Substitutions in a minibinder against a bacterial RidA family protein

Target sequence: MKLEKDTRLFGVPWEDYPYVQASRVGETLYLSGQIAHDESGEIVGIGDMAAQMRQAYRNIGRLLAEYGASFDQIVDEMTFVTDMEAALACATEVRRDAYGGDPVVTSTLLQVAGLAFPDLLVEIRCTARLA

Starting binder sequence: SLEMMQEMYEFLTKAYIEIDKFSQEEMRELAEILIGVFKALEEASKEEQEAKEKAIEALREMLESGEDIDIDKLFDLTILAINFAYRVIKKLEQ

In silico complex, binder last:
């Protein structure tokens, strides 16, 4: 049986990034790691961890909305940051704002040596259940 | 009613997808709609009531300031409305 995928490609042209932004397989929604790009593809919030986390969560929200989903359907998130102290200073407030309350999700927070572009401070990877 | 909440939820999710294409007039219209949405949503807790009151005040300040609507704030308030509408829908489905 071949795996059927319902995919989206948002805000990033395919020829520059040969992967989908979201993939629904059955009732499970997989989101590519989201970074602080705006609708034009420009990285925003340079040097500002909280601003980048907020933008990454806005991009997650956009992908969720394409599937008629909300943050309450996220079951797992992984957060990759380049500065752990900056991340810990803001993550509770930013995540509470994004989820509209304390998140009920499994979570991993890791410091990494770098992300795909030098101005990136954070990338957030989520998996959601639609049913 | 569940049908009314589902229609509101669908409207909010479609608006959220398209906010970055809205004119300032359309952003003001969405802000006015969001005030109505937050007022209509049933509170489940004291914390949710406080969050809705804070959201309504922020929306009123946006509309009364005479300045251009801050698209980032509008994104954040729209997703908050979506989150709360989802919770109401799930309660009604129980």

All structures and effects described here were computed rather than measured, and real binding may differ.

Round 1. Binder Tyr16 was changed to Asn and Asn83 to Val. Tyr16, on helix 1, had hydrogen-bonded to the backbone of target Arg58 and covered Gly61 and Arg62; Asn83, on helix 4, had touched target Phe71 and hydrogen-bonded to the Ala98 backbone. The pair seemed to hurt predicted binding, so the starting design remained the parent. The variant could not be placed reliably, perhaps because both helices lost an anchor.

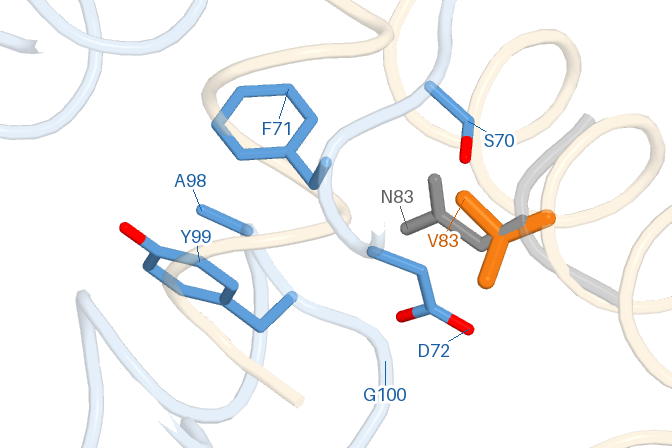
Asn83 to Val overlaid on the parent's pose, with the old side chain gray, the new one orange and target residues, including Phe71 and Ala98, blue. Here and below, any dashes link polar atoms that lie close in one sampled model; the discussion ignores those that don't recur across predictions.

Round 2. Binder Ile17 went to Tyr and Asn83 to Asp. Ile17, on helix 1, had rested against target Ala65 and Glu66, and Asn83 against target Phe71 and Ala98. Predicted association was disfavored relative to the parent, which was kept. No dependable pose emerged. Aspartate cannot donate a hydrogen bond as asparagine does, and tyrosine may have been too bulky.

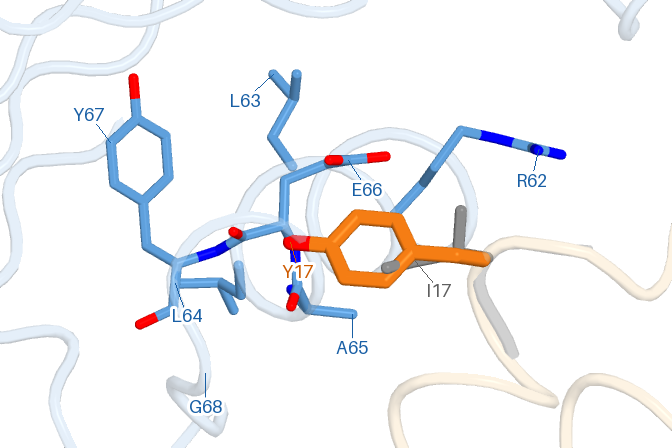
Ile17 to Tyr overlaid on the parent's pose, near target Ala65 and Glu66.

Round 3. On binder helix 1, Tyr16 went to Trp and Asp20 to Tyr. Tyr16 had lain over target Gly61 and Arg62, while Asp20 had formed a salt bridge with target Arg62 close to the like-charged Glu39. The substitutions were expected to weaken binding and were dropped. The binder's placement became uncertain, possibly because the larger side chains did not fit.

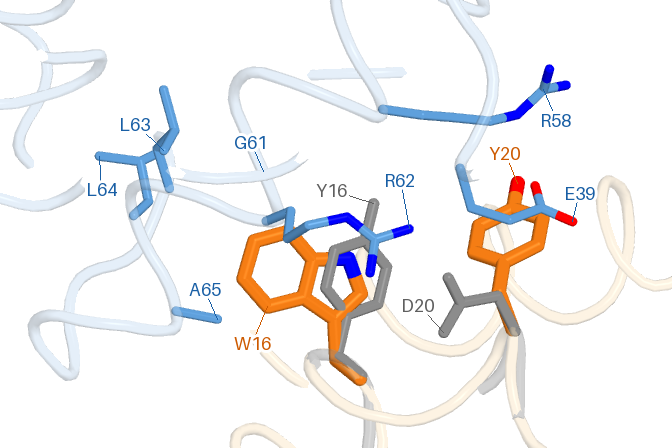
Tyr16 to Trp and Asp20 to Tyr overlaid on the parent's pose, near target Glu39, Arg58 and Arg62.

Round 4. Binder Asp20, beside target Glu39 and Arg62, went to Asn, and binder Arg87 to Ser. From helix 4, Arg87 had salt-bridged to target Asp72 and hydrogen-bonded to the backbone of Tyr99 and Gly100. The change reduced modelled affinity and was not kept. No clear arrangement was found; serine was probably too short to replace arginine, and it lacked the charge.

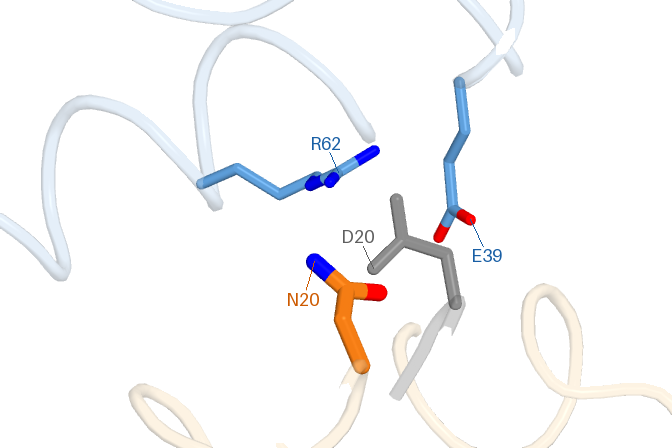
Asp20 to Asn, with target Glu39 and Arg62.

Round 5. Binder Asp20 went to Leu and Asn83 to Glu, replacing the partners of target Arg62 and Ala98, respectively. This seemed to hurt predicted binding, and the parent stood. The complex was too uncertain to inspect, though an acid facing the target's backbone oxygens was a plausible liability.

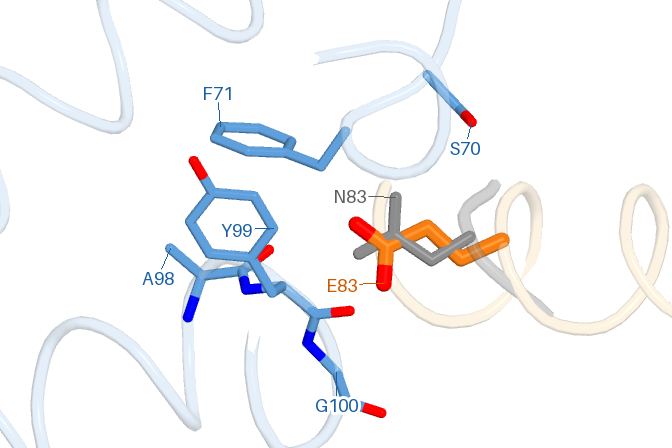
Asn83 to Glu overlaid on the parent's pose, near target Phe71 and Ala98.

Round 6. Binder Ile17 went to Asn and Asp76 to Gln. The isoleucine had contacted target Ala65 and Glu66, and the aspartate, on helix 4, had salt-bridged to target Arg58. Computed association was less favorable than for the parent, which stayed. No trustworthy pose resulted, and either the loss of nonpolar surface or the loss of charge could have been responsible.

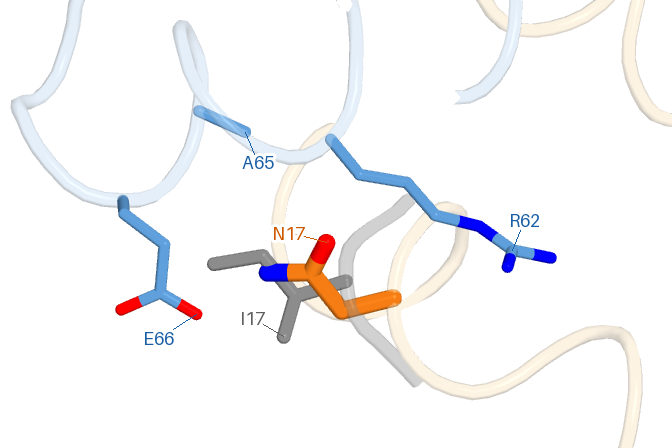
Ile17 to Asn, with target Arg62, Ala65 and Glu66.

Round 7. On binder helix 4, Asp72 went to Tyr and Leu80 to Ala. The aspartate had salt-bridged to target Arg58, and the leucine had grazed target Gly100. The pair was expected to improve binding greatly, and this variant became the parent. Tyr72 hydrogen-bonded to target Asp38 and lay against Val44 and Arg58, while binder Ala80 made no lasting contact. Target Arg62 gained contact with binder Ile17 but lost its salt bridge to binder Asp20. The tyrosine's longer reach probably helped, although it was not tested alone.

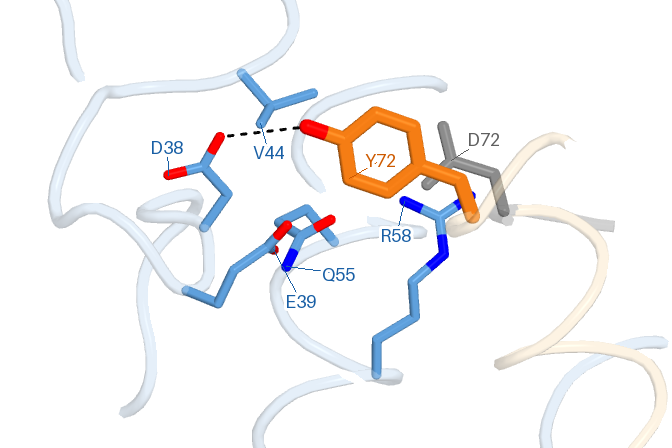
Binder Asp72 to Tyr, with target Asp38, Val44 and Arg58.

Round 8. On the same helix, Phe75 went to Gln and Phe84 to Tyr. Phe75 had leaned on target Arg58, and Phe84 had no consistent target partner. The change enhanced modelled affinity, and both substitutions were carried forward. Gln75 still touched target Arg58 and Tyr84 still lacked a partner, so the contacts did not explain the gain.

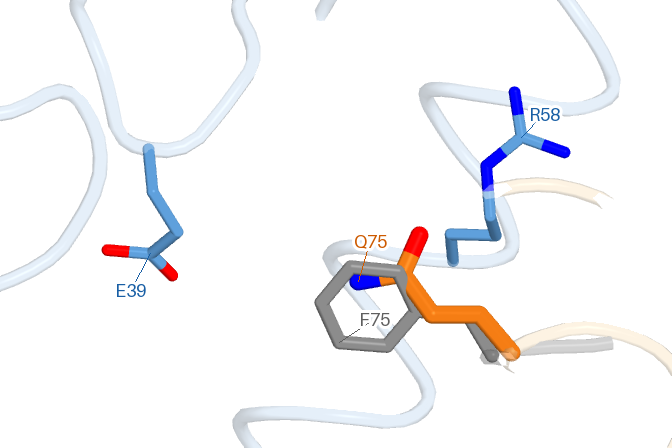
Phe75 to Gln, with target Glu39 and Arg58.

Round 9. Binder Tyr72 went to Val and Asn83 to Glu. The tyrosine had reached target Asp38, Val44 and Arg58, and the asparagine the Ala98 backbone. The pair seemed to hurt predicted binding badly and was discarded. The binder found no convincing position. Valine presumably fell short of the tyrosine's partners, and glutamate could not donate the asparagine's hydrogen bond.

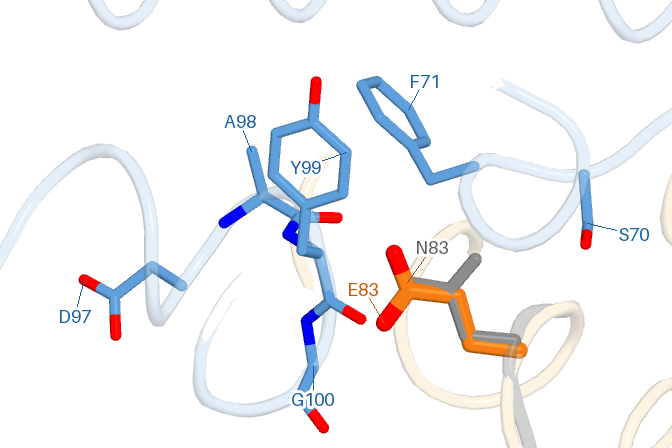
Asn83 to Glu overlaid on the parent's pose, near target Phe71, Asp97 and Ala98.

Round 10. Binder Tyr16 went to Val and Arg87 to His. The former had engaged target Arg58, Gly61 and Arg62, the latter target Asp72, Tyr99 and Gly100. Predicted association was strongly disfavored relative to the parent, which was retained. Val16 only brushed target Arg62 and Ala65, and His87 scarcely reached target Asp72. Binder Tyr72, Ile79 and Asn83 gained contacts, which apparently could not offset the lost salt bridge and backbone hydrogen bonds.

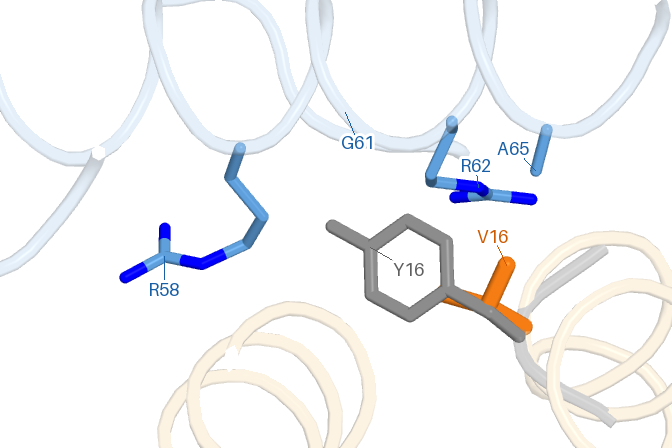
Tyr16 to Val, with target Arg58, Gly61, Arg62 and Ala65.

Round 11. Binder Ile17 went to Val and Gln75 to Glu. Ile17 had touched target Arg62, Ala65 and Glu66, with a backbone hydrogen bond to Arg62; Gln75 had touched target Arg58. The substitutions were expected to weaken binding and were set aside. Glu75 added a salt bridge to target Arg62, but Val17 lost that residue and binder Tyr72 lost target Val44. The new charge pair may have been worth less than the packing given up.

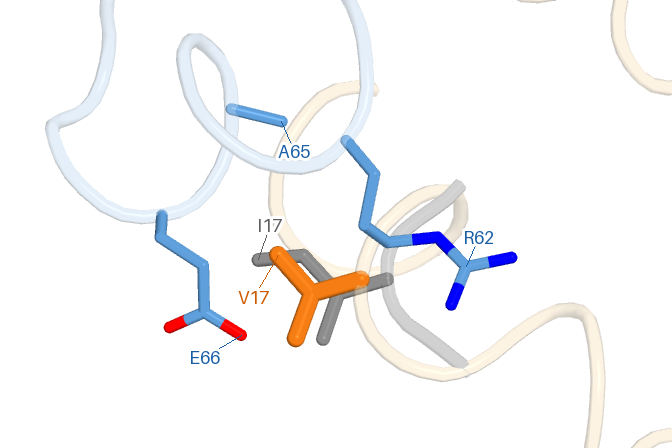
Ile17 to Val, with target Arg62, Ala65 and Glu66.

Round 12. Binder Tyr16 went to Asp and Asn83 to Thr. They had hydrogen-bonded to the target backbone at Arg58 and Ala98, respectively. The change sharply reduced modelled affinity, leaving the parent in place. As in round 1, no reliable pose remained, suggesting that at least one of these residues helped seat the binder.

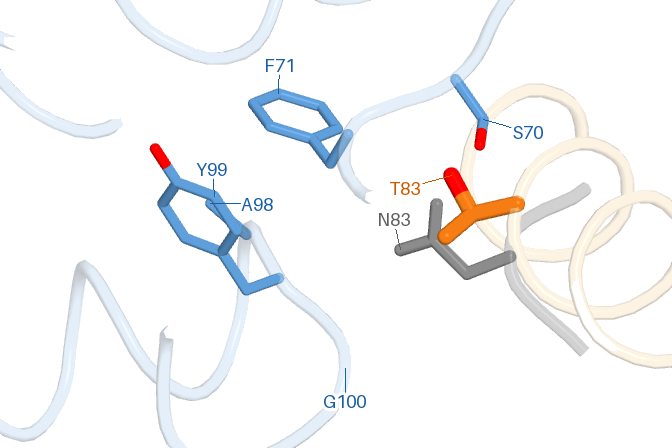
Asn83 to Thr, with target Phe71 and Ala98.

Round 13. Binder Tyr9 went to Lys and Tyr86 to Ser. Tyr9, on helix 1, had hydrogen-bonded to the target loop backbone at Gly68, Ala69 and Ser70; Tyr86, on helix 4, had covered target Ser70, Asp72 and Gln73. This seemed to hurt predicted binding and was not adopted. Both new residues hydrogen-bonded to target Ser70, and the salt bridge with target Asp72 passed from binder Arg87 to Lys90. These polar contacts were probably a poor exchange for aromatic packing.

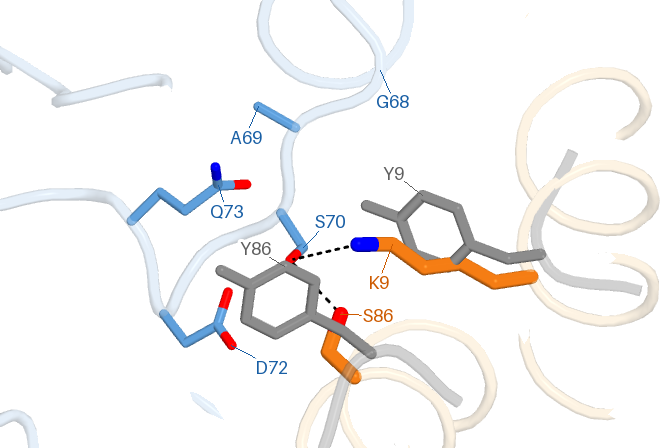
Tyr9 to Lys and Tyr86 to Ser, with target Gly68, Ser70, Asp72 and Gln73.

Round 14. Binder Thr13 went to Met and Arg87 to Lys. Thr13, on helix 1, had touched target Ala65, and Arg87 had linked target Asp72, Tyr99 and Gly100. Computed association was far less favorable than for the parent, which stayed. Met13 extended its contact to target Gly68 and Ala69, while binder Tyr9 lost its bond to Ala69. Lys87 still reached target Asp72 and Gly100, but without the salt bridge or the Tyr99 bond. A lone amine likely could not span the partners of arginine's broad guanidinium group, though methionine may also have cost something.

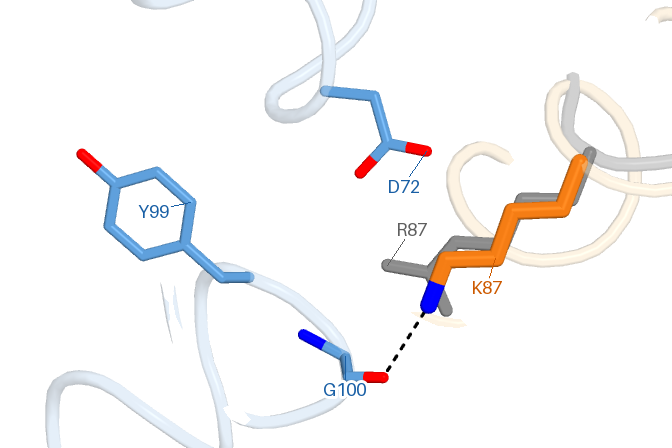
Arg87 to Lys, with target Asp72, Tyr99 and Gly100.

Round 15. Binder Asp20 went to Ala and Ala80 to Leu. Asp20 had sat against the like-charged target Glu39, and Ala80 had no persistent contact. The pair was expected to improve binding, and the variant became the parent. Ala20 still touched target Glu39, and the restored Leu80 skimmed target Gly100. Binder Tyr84 now met Gly100 too, and binder Asn83 gained packing and a backbone hydrogen bond with target Phe71, although Tyr9 lost its bond to target Ala69. Relief of charge repulsion and a closer fit of helix 4 may both have contributed.

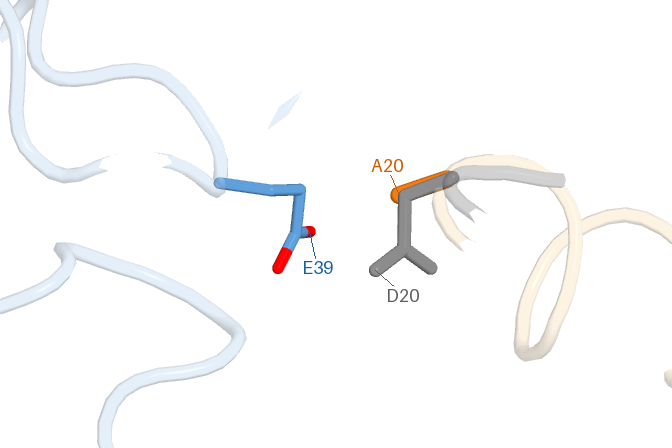
Asp20 to Ala, with target Glu39.

Round 16. Binder Ile17 went to His and Ile82 to Tyr. Ile17 had nestled among target Arg62, Ala65 and Glu66, and Ile82, on helix 4, had touched target Ser70. The change greatly reduced modelled affinity and was dropped. With the pose undetermined, a poor fit of either ring in an isoleucine's place was only a possible explanation.

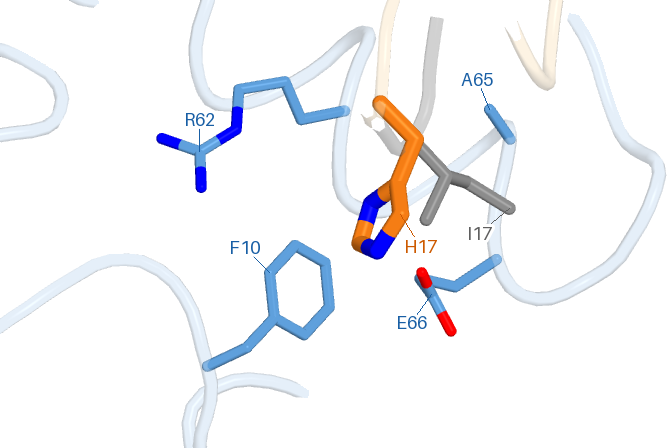
Ile17 to His, with target Phe10, Arg62, Ala65 and Glu66.

Round 17. Binder Ile17 went to Asp and Arg87 to Lys. The former had met target Arg62, Ala65 and Glu66, the latter target Asp72, Tyr99 and Gly100. The pair seemed to hurt predicted binding severely, and the parent stood. Asp17 salt-bridged to target Arg62, while Lys87 merely rested on target Asp72. The binder shifted, with Tyr9 and Tyr16 losing their bonds to target Ser70 and Arg58, and Thr13 leaving target Ala65. The new salt bridge apparently could not make up for this wider disruption.

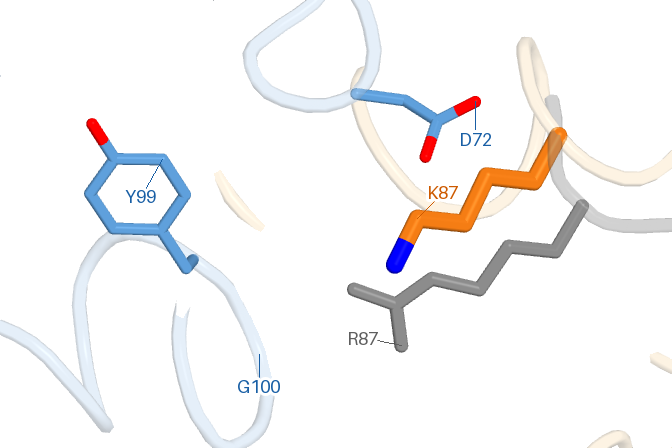
Arg87 to Lys, with target Asp72, Tyr99 and Gly100.

Round 18. Binder Ile17, against target Arg62, Ala65 and Glu66, went to Val, and binder Tyr72, against target Asp38, Val44 and Arg58, went to Glu. Predicted association was on par with the parent, which was kept. Val17 held the same packing partners without the backbone hydrogen bond, and Glu72 traded target Asp38 and Val44 for a salt bridge with Arg58. That bridge may have compensated, suggesting that a ring was not essential here.

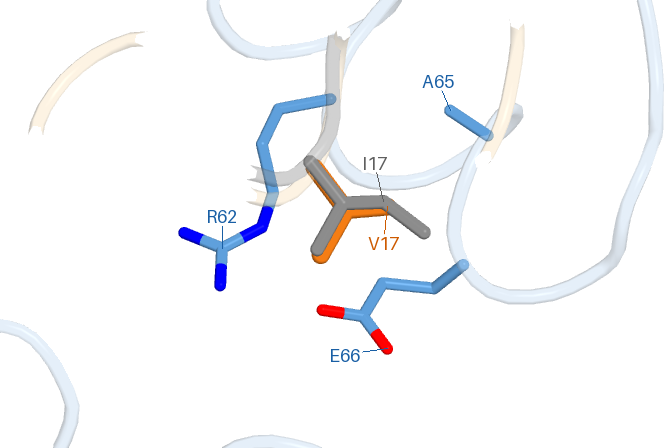
Ile17 to Val, with target Arg62, Ala65 and Glu66.

Round 19. On binder helix 4, Asp76 went to Gln and Ile79 to Asn. Asp76 had salt-bridged to target Arg58, and Ile79 had pressed against target Arg58 and Phe71. The substitutions were expected to weaken binding greatly and were not kept. No credible pose was obtained, plausibly because target Arg58 lost both a countercharge and a nonpolar neighbor.

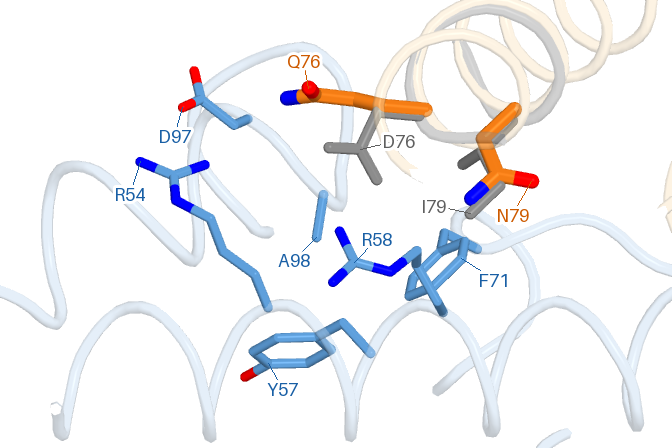
Asp76 to Gln and Ile79 to Asn overlaid on the parent's pose, near target Arg58 and Phe71.

The best design was that of round 15, predicted to bind far better than the start. It carried Asp20 to Ala, Asp72 to Tyr, Phe75 to Gln and Phe84 to Tyr, with position 80 back at leucine.

Final binder sequence: SLEMMQEMYEFLTKAYIEIAKFSQEEMRELAEILIGVFKALEEASKEEQEAKEKAIEALREMLESGEDIDIYKLQDLTILAINYAYRVIKKLEQ

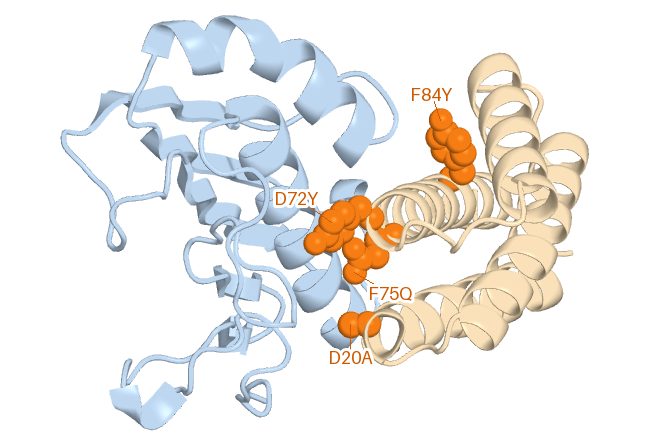
The final complex, with the target pale blue, the binder pale orange and side chains that differ from the start as orange spheres.

Because substitutions always came in pairs, preferences at single positions remain inferences. On binder helix 1, the predictions favored tyrosines at 9 and 16, which combined packing with hydrogen bonds to the target backbone, alongside Thr13 and a branched nonpolar residue at 17 against target Ala65. Alanine suited position 20, beside target Glu39, whereas pairs containing tyrosine, asparagine or leucine there fared worse.

On helix 4, they favored surrounding target Arg58 with tyrosine or glutamate at 72, glutamine at 75, an acid at 76 and a nonpolar side chain at 79. Further along, they favored Ile82 and Tyr86 over target Ser70, Tyr84 by target Gly100, the Asn83 amide against the target backbone, and Arg87 joining target Asp72 to Tyr99 and Gly100. The predictions argued against rings or polar side chains at binder position 17, against giving up packing merely to add a salt bridge, and most consistently against replacing binder Tyr16, Asp76, Asn83 or Arg87.